Designing a nanobody against Clostridioides difficile Cas6

The target is the CRISPR-associated endoribonuclease Cas6 from Clostridioides difficile.

Target sequence: MHKEHEIKENGVIFKTMSPIIVKNKEGKYLDVEDSNYIECLNYIANLTLESIRGSGLRKPLEFIPLNFKKRVLKEKIRGFKEREFYYINAYAGTFFLKGDMEDLNALYKMGIGYRRTENAGMVDILK

Starting nanobody, numbered sequentially along the chain: QVQLQESGGGLVQAGGSLRLTCALSERISFFLALGWFRQPPGKEREFVASLEVYYDITHYTDSVKGRFTISRDNAENTLYLQMNSLKTEDTAVYYCAAANSRRPYDPSKYQYWGQGTQVTVSS

Predicted starting complex, target first:
Amino acid sequence: MHKEHEIKENGVIFKTMSPIIVKNKEGKYLDVEDSNYIECLNYIANLTLESIRGSGLRKPLEFIPLNFKKRVLKEKIRGFKEREFYYINAYAGTFFLKGDMEDLNALYKMGIGYRRTENAGMVDILK
Amino acid sequence: QVQLQESGGGLVQAGGSLRLTCALSERISFFLALGWFRQPPGKEREFVASLEVYYDITHYTDSVKGRFTISRDNAENTLYLQMNSLKTEDTAVYYCAAANSRRPYDPSKYQYWGQGTQVTVSS
């Protein structure tokens, strides 16, 4: 299985392979309609890229949802009784992402948003 | 591309005040860090102050603590350095800088730089 696709333009249509999670500095899991969604998406992308290559985004990301739907995730609180859960607003589907070609390729490889180590935010190129 | 432009430098008597302004061509929220550095005559560029943008955490070199204040105005896309109780040792070219890195003290981690503004403090 090869991820040999390379984004050769400053824009791409992605399809989620797992839901994208975005939250703000207060810990709220954001809806795509929240006024700060794109700002917080950019912030976590900045941190993602800074962590793997020493510096974040080269240009701001522009984000346009296409068929990008809310998918509430239900998570069991570890060590709590069976009925204690919390809920995470997440999104799955298709969207357009514009930015620097190198940034887009890095995000394609690393995923987008929070909890990527738990396989959230994995994407594939739809074109 | 991202451009930074300082203004507000000049000649001031010791004990006086100046306010430096840095205009950015990109939204402040895009950057992880903003900073002020200075180059005294015949010396290397040195750290003055920085701001970690997301959590609004400020850092200062010891010689300016209590005298200088870094701040920003997101709506005007502007970074400030308020300099009070100026000393002749503060004479330098002052630079604003921006970074997408969480190393606020290290000038090698700042990707974007202004052209500099001269501050001269006379005795």
């Amino acid at each position: 299985m090869h991820k040999e696709h390379e984004i050769k333009e400053n824009g791409v249509i992605f399809k989620t392979m797992s839901p994208i999670i975005v939250k703000n500095k207060e810990g709220k899991y954001l809806d795509v309609e929240d006024s700060n969604y794109i700002e917080c998406l950019n912030y976590i992308a900045n941190l993602t890229l800074e962590s793997i290559r020493g510096s974040g985004l080269r240009k701001p990301l522009e984000f346009i949802p296409l068929n990008f739907k809310k998918r509430v995730l239900k998570e069991k609180i570890r060590g709590f009784k069976e009925r204690e859960f919390y809920y995470i607003n997440a999104y799955a589907g298709t969207f357009f992402l514009k930015g620097d070609m190198e940034d887009l390729n890095a995000l394609y490889k690393m995923g987008i948003g929070y909890r990527r180590t738990e396989n959230a935010g994995m994407v594939d190129i739809l074109k | 591309q991202v451009q930074l432009q300082e203004s507000g430098g000049g000649l001031v008597q010791a004990g006086g005040s100046l306010r430096l302004t840095c205009a950015l061509s990109e939204r402040i929220s895009f950057f992880l860090a903003l900073g002020w550095f200075r180059q005294p005559p015949g010396k290397e560029r040195e750290f003055v102050a920085s701001l970690e943008v997301y959590y609004d955490i400020t850092h200062y070199t010891d010689s300016v603590k209590g005298r200088f204040t870094i701040s920003r105005d997101n709506a005007e896309n502007t970074l400030y350095l308020q300099m009070n109780s100026l000393k002749t040792e503060d004479t330098a070219v002052y630079y604003c800088a921006a970074a997408n890195s969480r190393r606020p003290y290290d000038p090698s981690k700042y990707q974007y730089w202004g052209q500099g503004t001269q501050v001269t403090v006379s005795s």

The structures and binding effects described here are inferred by computation, not observed in experiments.

1. Problem: What happens when the nanobody takes two mutations together, L to F at position 32 in CDR1 and Y to R at position 112 in CDR3?

Solution: Computed binding goes down sharply, and the starting design is kept. The binder's L32 normally rests against Y43, N46 and L47 on a target helix, while its Y112 only grazes the target's L57 and R58. The variant has no reliable placement on the target. A rigid ring may crowd the helix, or the new arginine may be repelled by R58, but the two effects cannot be separated.

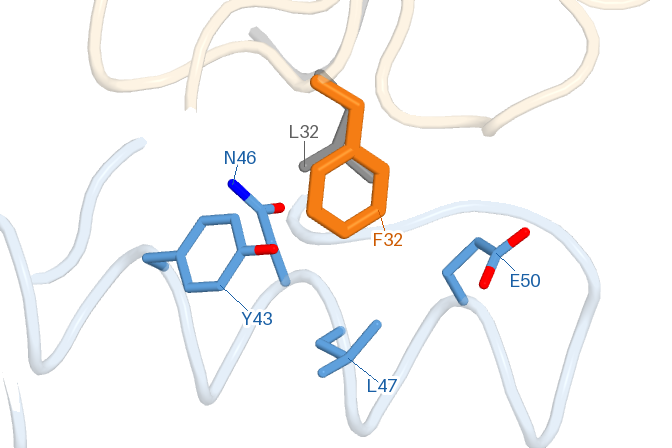
The L to F mutation at position 32 beside target Y43, N46, L47 and E50, with the old side chain gray, the new one orange and target residues blue. Here and below, any dashes link polar atoms that lie close in one sampled model; the text goes by what most predictions agree on, which may be fewer bonds.

2. Problem: How does S to H at position 101, in CDR3, affect the design?

Solution: The variant is a poorer predicted binder than the starting design and is dropped. The small serine lies just within reach of the target's E50 and G54. Histidine leans against E50, but over in CDR2 the backbone of the binder's Y54 loses its hydrogen bond to target K25. The larger side chain may shift how the nanobody sits, so that a local gain has a cost elsewhere.

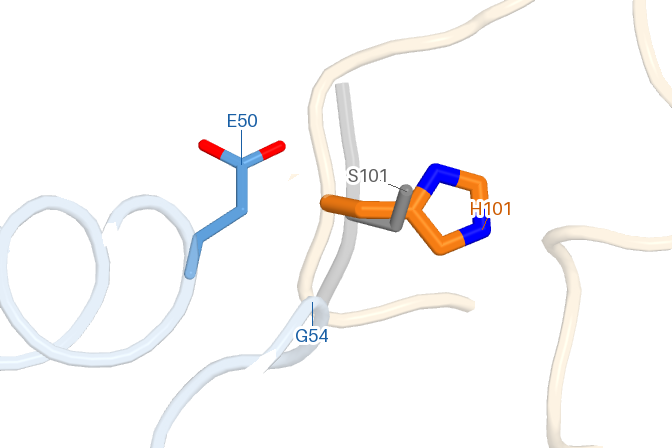
The S to H mutation at position 101, with target E50 and G54.

3. Problem: What follows from R to G at position 102, the next residue in CDR3?

Solution: Computed binding falls a long way, so the arginine stays. The binder's R102 lies against target L47 and E50, forms a salt bridge with E50, and also hydrogen-bonds to it through its backbone. With glycine, no dependable bound arrangement emerges. Glycine offers neither a positive charge nor a carbon chain to cover L47, and it loosens the loop, all of which may contribute.

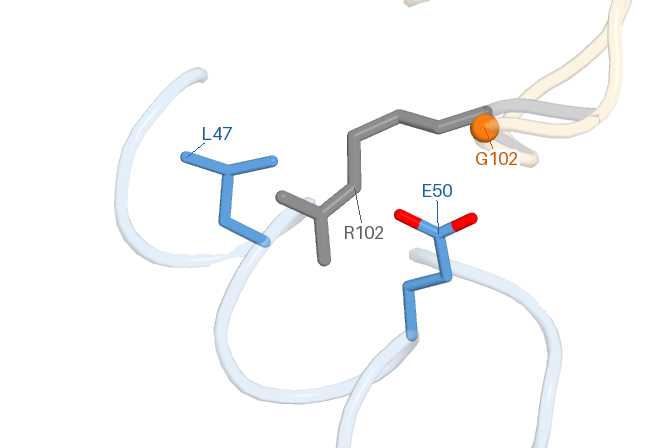
The R to G mutation at position 102, with target L47 and E50.

4. Problem: How does the nanobody respond to F to E at position 30, in CDR1?

Solution: It becomes a much poorer predicted binder, and the mutation is discarded. The ring of the binder's F30 nestles against L57, K59 and P60 in a target loop, while its backbone hydrogen-bonds to target N46. The glutamate variant cannot be placed with confidence. A negative charge might seem a match for K59, but this site probably uses the lysine's carbon chain, along with leucine and proline, as a nonpolar surface.

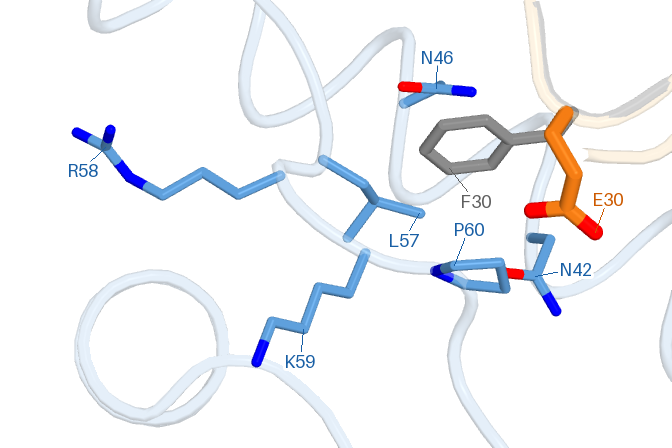
The F to E mutation at position 30, laid onto the earlier design's pose, with target N42, N46 and L57 through P60.

5. Problem: And what about F to A at position 30?

Solution: Computed binding again goes down steeply, leaving the starting design in place. Alanine adds no charge and could in principle keep the backbone bond to target N46, yet the model finds no convincing complex. A methyl group cannot span L57, K59 and P60, which suggests that losing the ring is costly in itself.

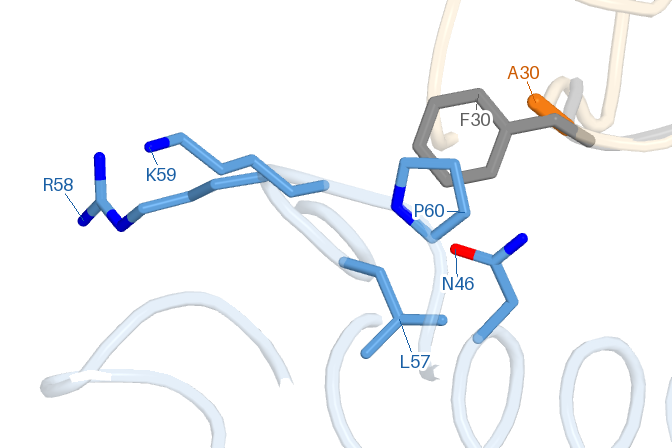
The F to A mutation at position 30, laid onto the earlier design's pose, with target N46 and L57 through P60.

6. Problem: What comes of pairing Y to R at position 54, in CDR2, with Q to L at position 111, in CDR3?

Solution: Computed binding goes up, and this variant becomes the best design so far, with both mutations carried forward. The binder's Y54 lies against target K25 and Y43 and makes hydrogen bonds with K25. Arginine keeps the packing, as its long chain and flat tip allow, but not those bonds. At position 111, leucine only brushes target S55, just as glutamine does. These contacts do not explain the gain, and neither mutation can be credited alone.

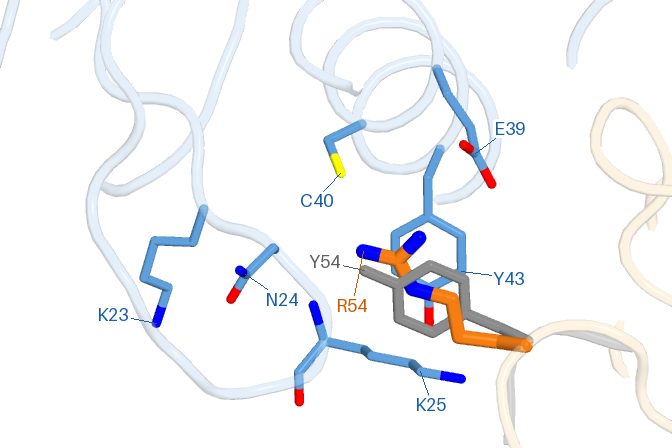
The Y to R mutation at position 54, with target residues including K23, K25, E39 and Y43.

7. Problem: What is the effect of adding a hydroxyl group through F to Y at position 30?

Solution: The variant is a far poorer predicted binder than the best design so far, which keeps its phenylalanine. Tyrosine retains the backbone bond to target N46 and the contact with P60, but it leaves L57 and K59 and lies against E39 and N42 instead. The site seems to have no room for a polar tip on the ring, so being aromatic is not enough.

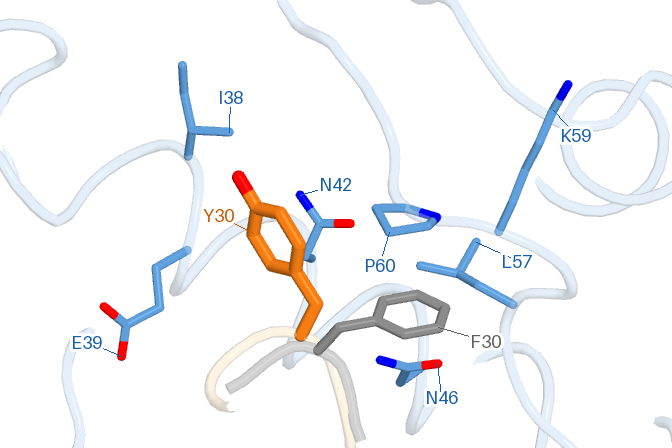
The F to Y mutation at position 30, with target residues including E39, N42, N46, L57, K59 and P60.

8. Problem: How does the design fare with Y to D at position 55, in CDR2, together with N to D at position 100, in CDR3?

Solution: Computed binding drops heavily, and neither mutation is kept. The binder's Y55 normally rests on target K25. Its N100 fits against N46 and G56, hydrogen-bonding to N46 and to the backbones of G56 and L57. The variant's position on the target is uncertain. Aspartate resembles asparagine in shape, but its side chain cannot donate a hydrogen bond, which may upset this network. Losing the ring at position 55 could also be responsible.

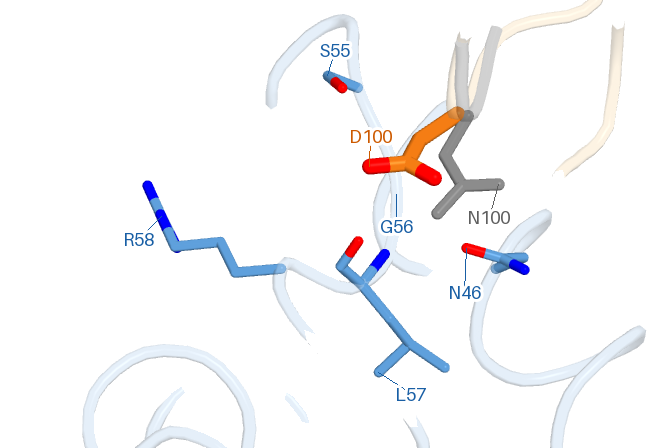
The N to D mutation at position 100, laid onto the earlier design's pose, with target N46 and S55 through R58.

9. Problem: What does F to A at position 30 do now that the binder carries R54 and L111?

Solution: This too is a much poorer predicted binder, and it is set aside. As before, no trustworthy complex is modelled once the ring is removed from target L57, K59 and P60. The changes in the other loops apparently do not relieve the dependence on the binder's F30.

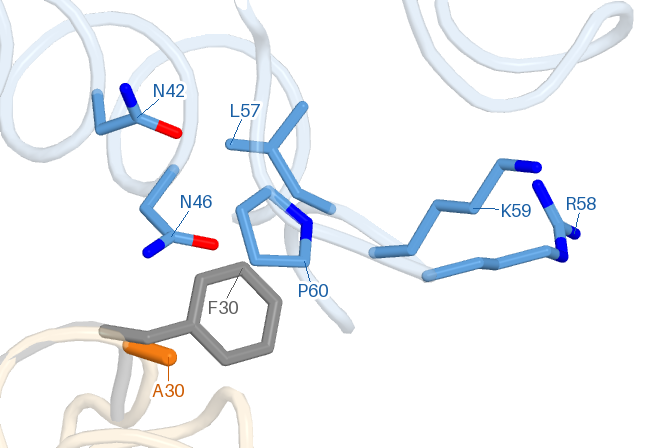
The F to A mutation at position 30, laid onto the earlier design's pose, with target N42, N46 and L57 through P60.

10. Problem: What happens with L to I at position 32, a swap between isomers in CDR1?

Solution: Computed binding goes down, so leucine remains. Leucine reaches the target's Y43, N46 and L47, whereas isoleucine keeps only N46. The two are equal in size and similarly hydrophobic, but isoleucine branches closer to the backbone. Leucine's shape therefore seems to matter for meeting the helix, which is also consistent with the earlier variant containing F32.

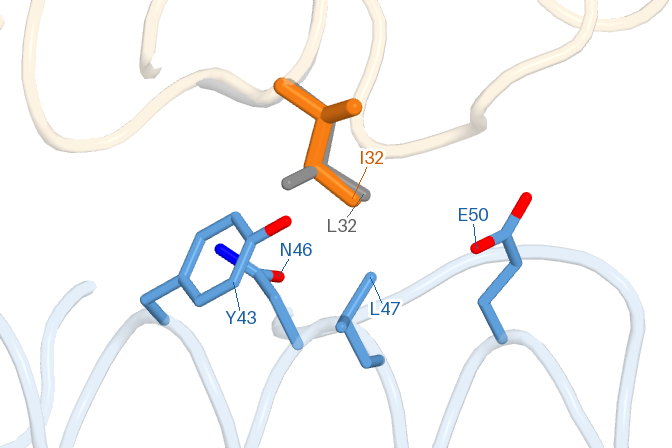
The L to I mutation at position 32, with target Y43, N46, L47 and E50.

11. Problem: What results from E to W at position 26, at the start of CDR1?

Solution: The variant is a better predicted binder and takes over as the best design so far. Glutamate touches only target P60, while tryptophan spreads across R58, K59 and P60. Its broad ring system can lie against proline and the long side chains of arginine and lysine. That extra coverage probably outweighs any attraction between glutamate and this positively charged loop.

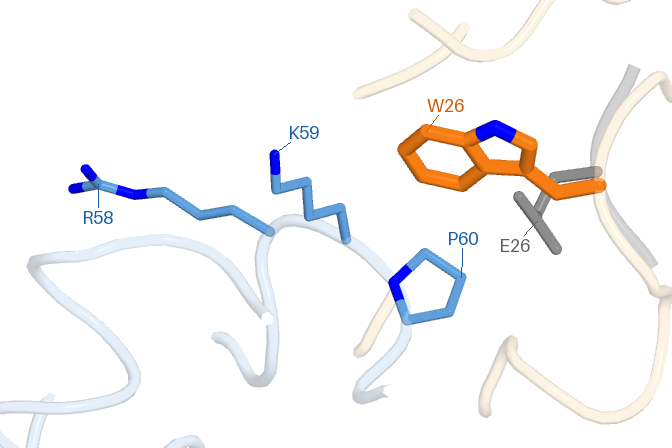
The E to W mutation at position 26, with target R58, K59 and P60.

12. Problem: With W26 in place, how does F to V at position 30 turn out?

Solution: Computed binding goes down by a wide margin, and the mutation is rejected. Valine keeps the backbone bond to target N46 and touches N42 and P60, but it misses L57 and K59. The binder's W26 also loses its hold on R58 and K59. This suggests that F30 both fills its own site and helps position the tryptophan on the same target loop.

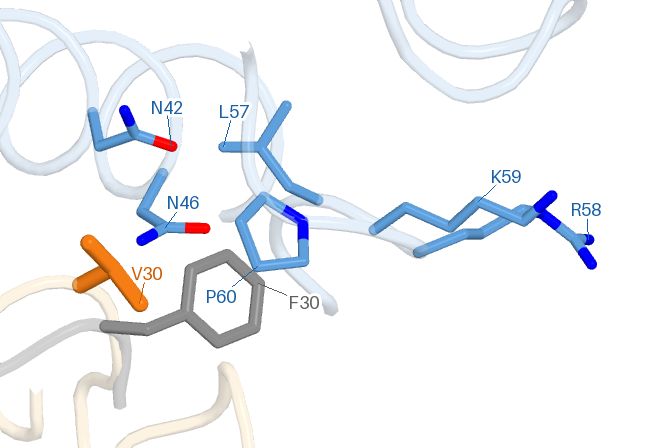
The F to V mutation at position 30, with target N42, N46 and L57 through P60.

13. Problem: What difference does Y to T at position 105, in CDR3, make?

Solution: Computed binding goes up, and T105 joins R54, L111 and W26 in the best design so far. Neither tyrosine nor threonine makes a lasting contact with the target, so the contacts offer no explanation. An indirect effect on the shape of CDR3 is possible but remains a guess.

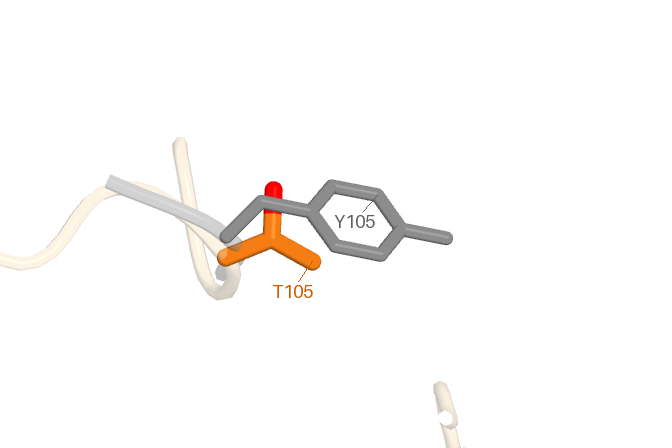
The Y to T mutation at position 105, with no target residue close enough to be drawn.

14. Problem: How does S to Q at position 101 compare with the best design so far?

Solution: It gives a poorer predicted binder, and serine is retained. Where serine merely skirts target E50 and G54, glutamine forms a hydrogen bond to the backbone of G54. Like histidine, it adds a contact without any overall benefit. A small side chain may be best here because it lets the binder's neighboring N100 and R102 settle into place.

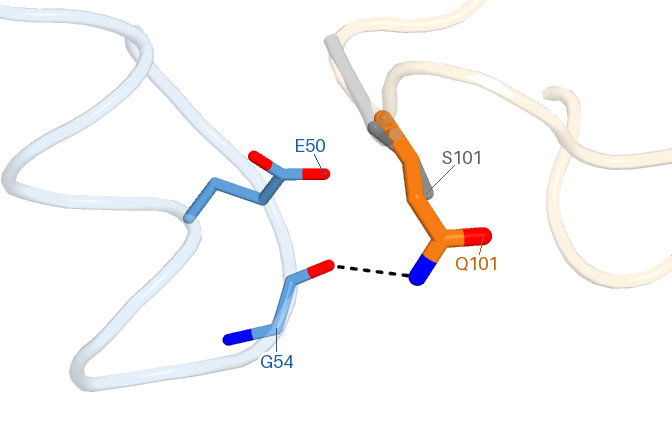
The S to Q mutation at position 101, with target E50 and G54.

15. Problem: What does the design make of F to M at position 30?

Solution: Computed binding falls sharply, and the best design so far is unchanged. Methionine preserves the backbone bond to target N46 but, like valine, touches N42 and P60 instead of L57 and K59. The binder's W26 loses K59 and picks up target E62. Even a large, flexible hydrophobic chain seems unable to reproduce the fit of the flat phenyl ring.

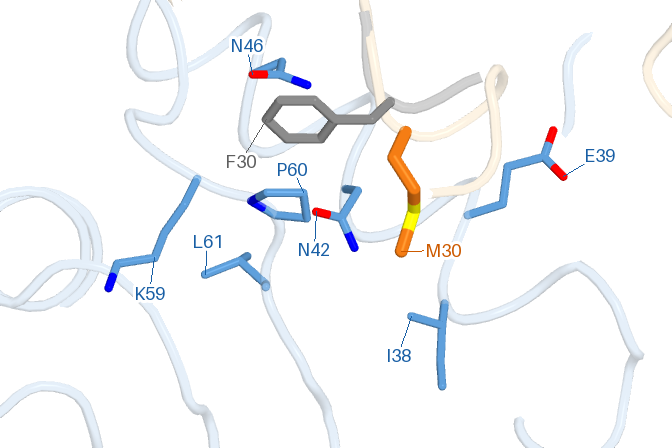
The F to M mutation at position 30, with target residues including N42, N46, K59 and P60.

16. Problem: What happens when F to Y at position 30 is combined with R to E at position 102?

Solution: The result is a far poorer predicted binder, and both mutations are dropped. No reliable complex is modelled. Tyrosine alone already forfeits the contacts with target L57 and K59, and glutamate would put a negative charge beside target E50, where arginine forms a salt bridge. Repulsion is plausible, but this pair does not show how much it adds.

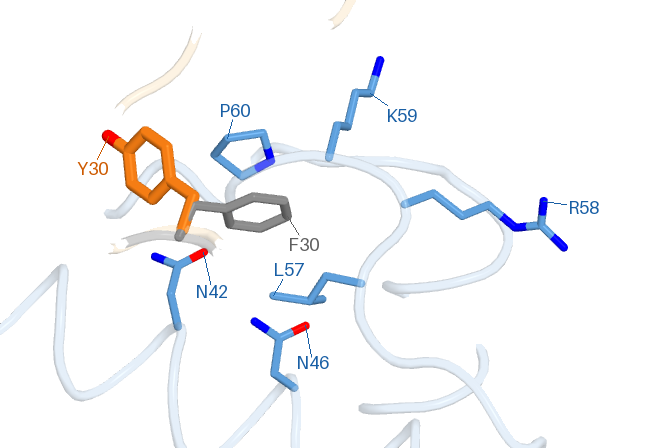
The F to Y mutation at position 30, laid onto the earlier design's pose, with target N42, N46 and L57 through P60.

The best design overall is variant 13, which carries E to W at position 26, Y to R at position 54, Y to T at position 105 and Q to L at position 111. It is a much better predicted binder than the starting nanobody, and its interface is modelled with confidence.

Final sequence: QVQLQESGGGLVQAGGSLRLTCALSWRISFFLALGWFRQPPGKEREFVASLEVRYDITHYTDSVKGRFTISRDNAENTLYLQMNSLKTEDTAVYYCAAANSRRPTDPSKYLYWGQGTQVTVSS

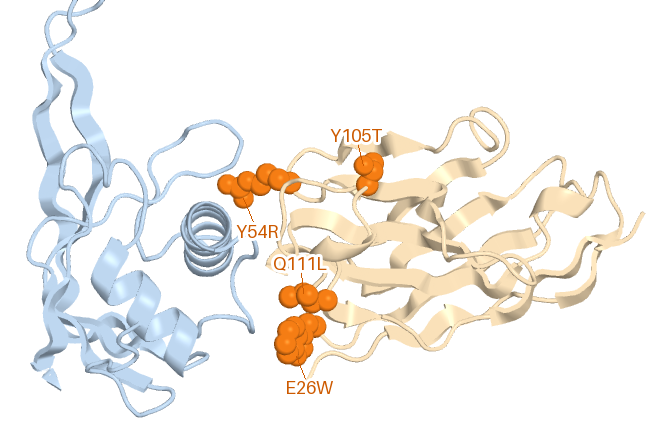
The final complex, with the target pale blue, the binder pale orange and the side chains that differ from the start shown as orange spheres.

On the target loop from L57 to P60, the predictions favor aromatic cover: phenylalanine at binder position 30, with its backbone bonded to N46, and tryptophan at position 26. Against the target helix, they favor leucine at position 32 to meet Y43, N46 and L47, and arginine at position 102 to cover L47 and pair with E50. The binder's N100 links the helix and loop through hydrogen bonds, with a small serine preferred beside it at position 101.

Elsewhere in the final model, the binder's R54 and Y55 rest on target K25, with R54 also touching Y43 and hydrogen-bonding to the backbone of K23. Binder S29 meets target E39, and binder Y112 bonds to the backbone of R58. T105 is favored for reasons the contacts do not reveal, while R54 and L111 are supported only as a pair.

The predictions argue against every replacement tried for F30, even tyrosine, and against isoleucine at position 32, bulkier residues at position 101 and loss of the arginine at position 102. Acidic residues at positions 55, 100 and 102, phenylalanine at 32 and arginine at 112 also call for caution, although each is tested only alongside another mutation.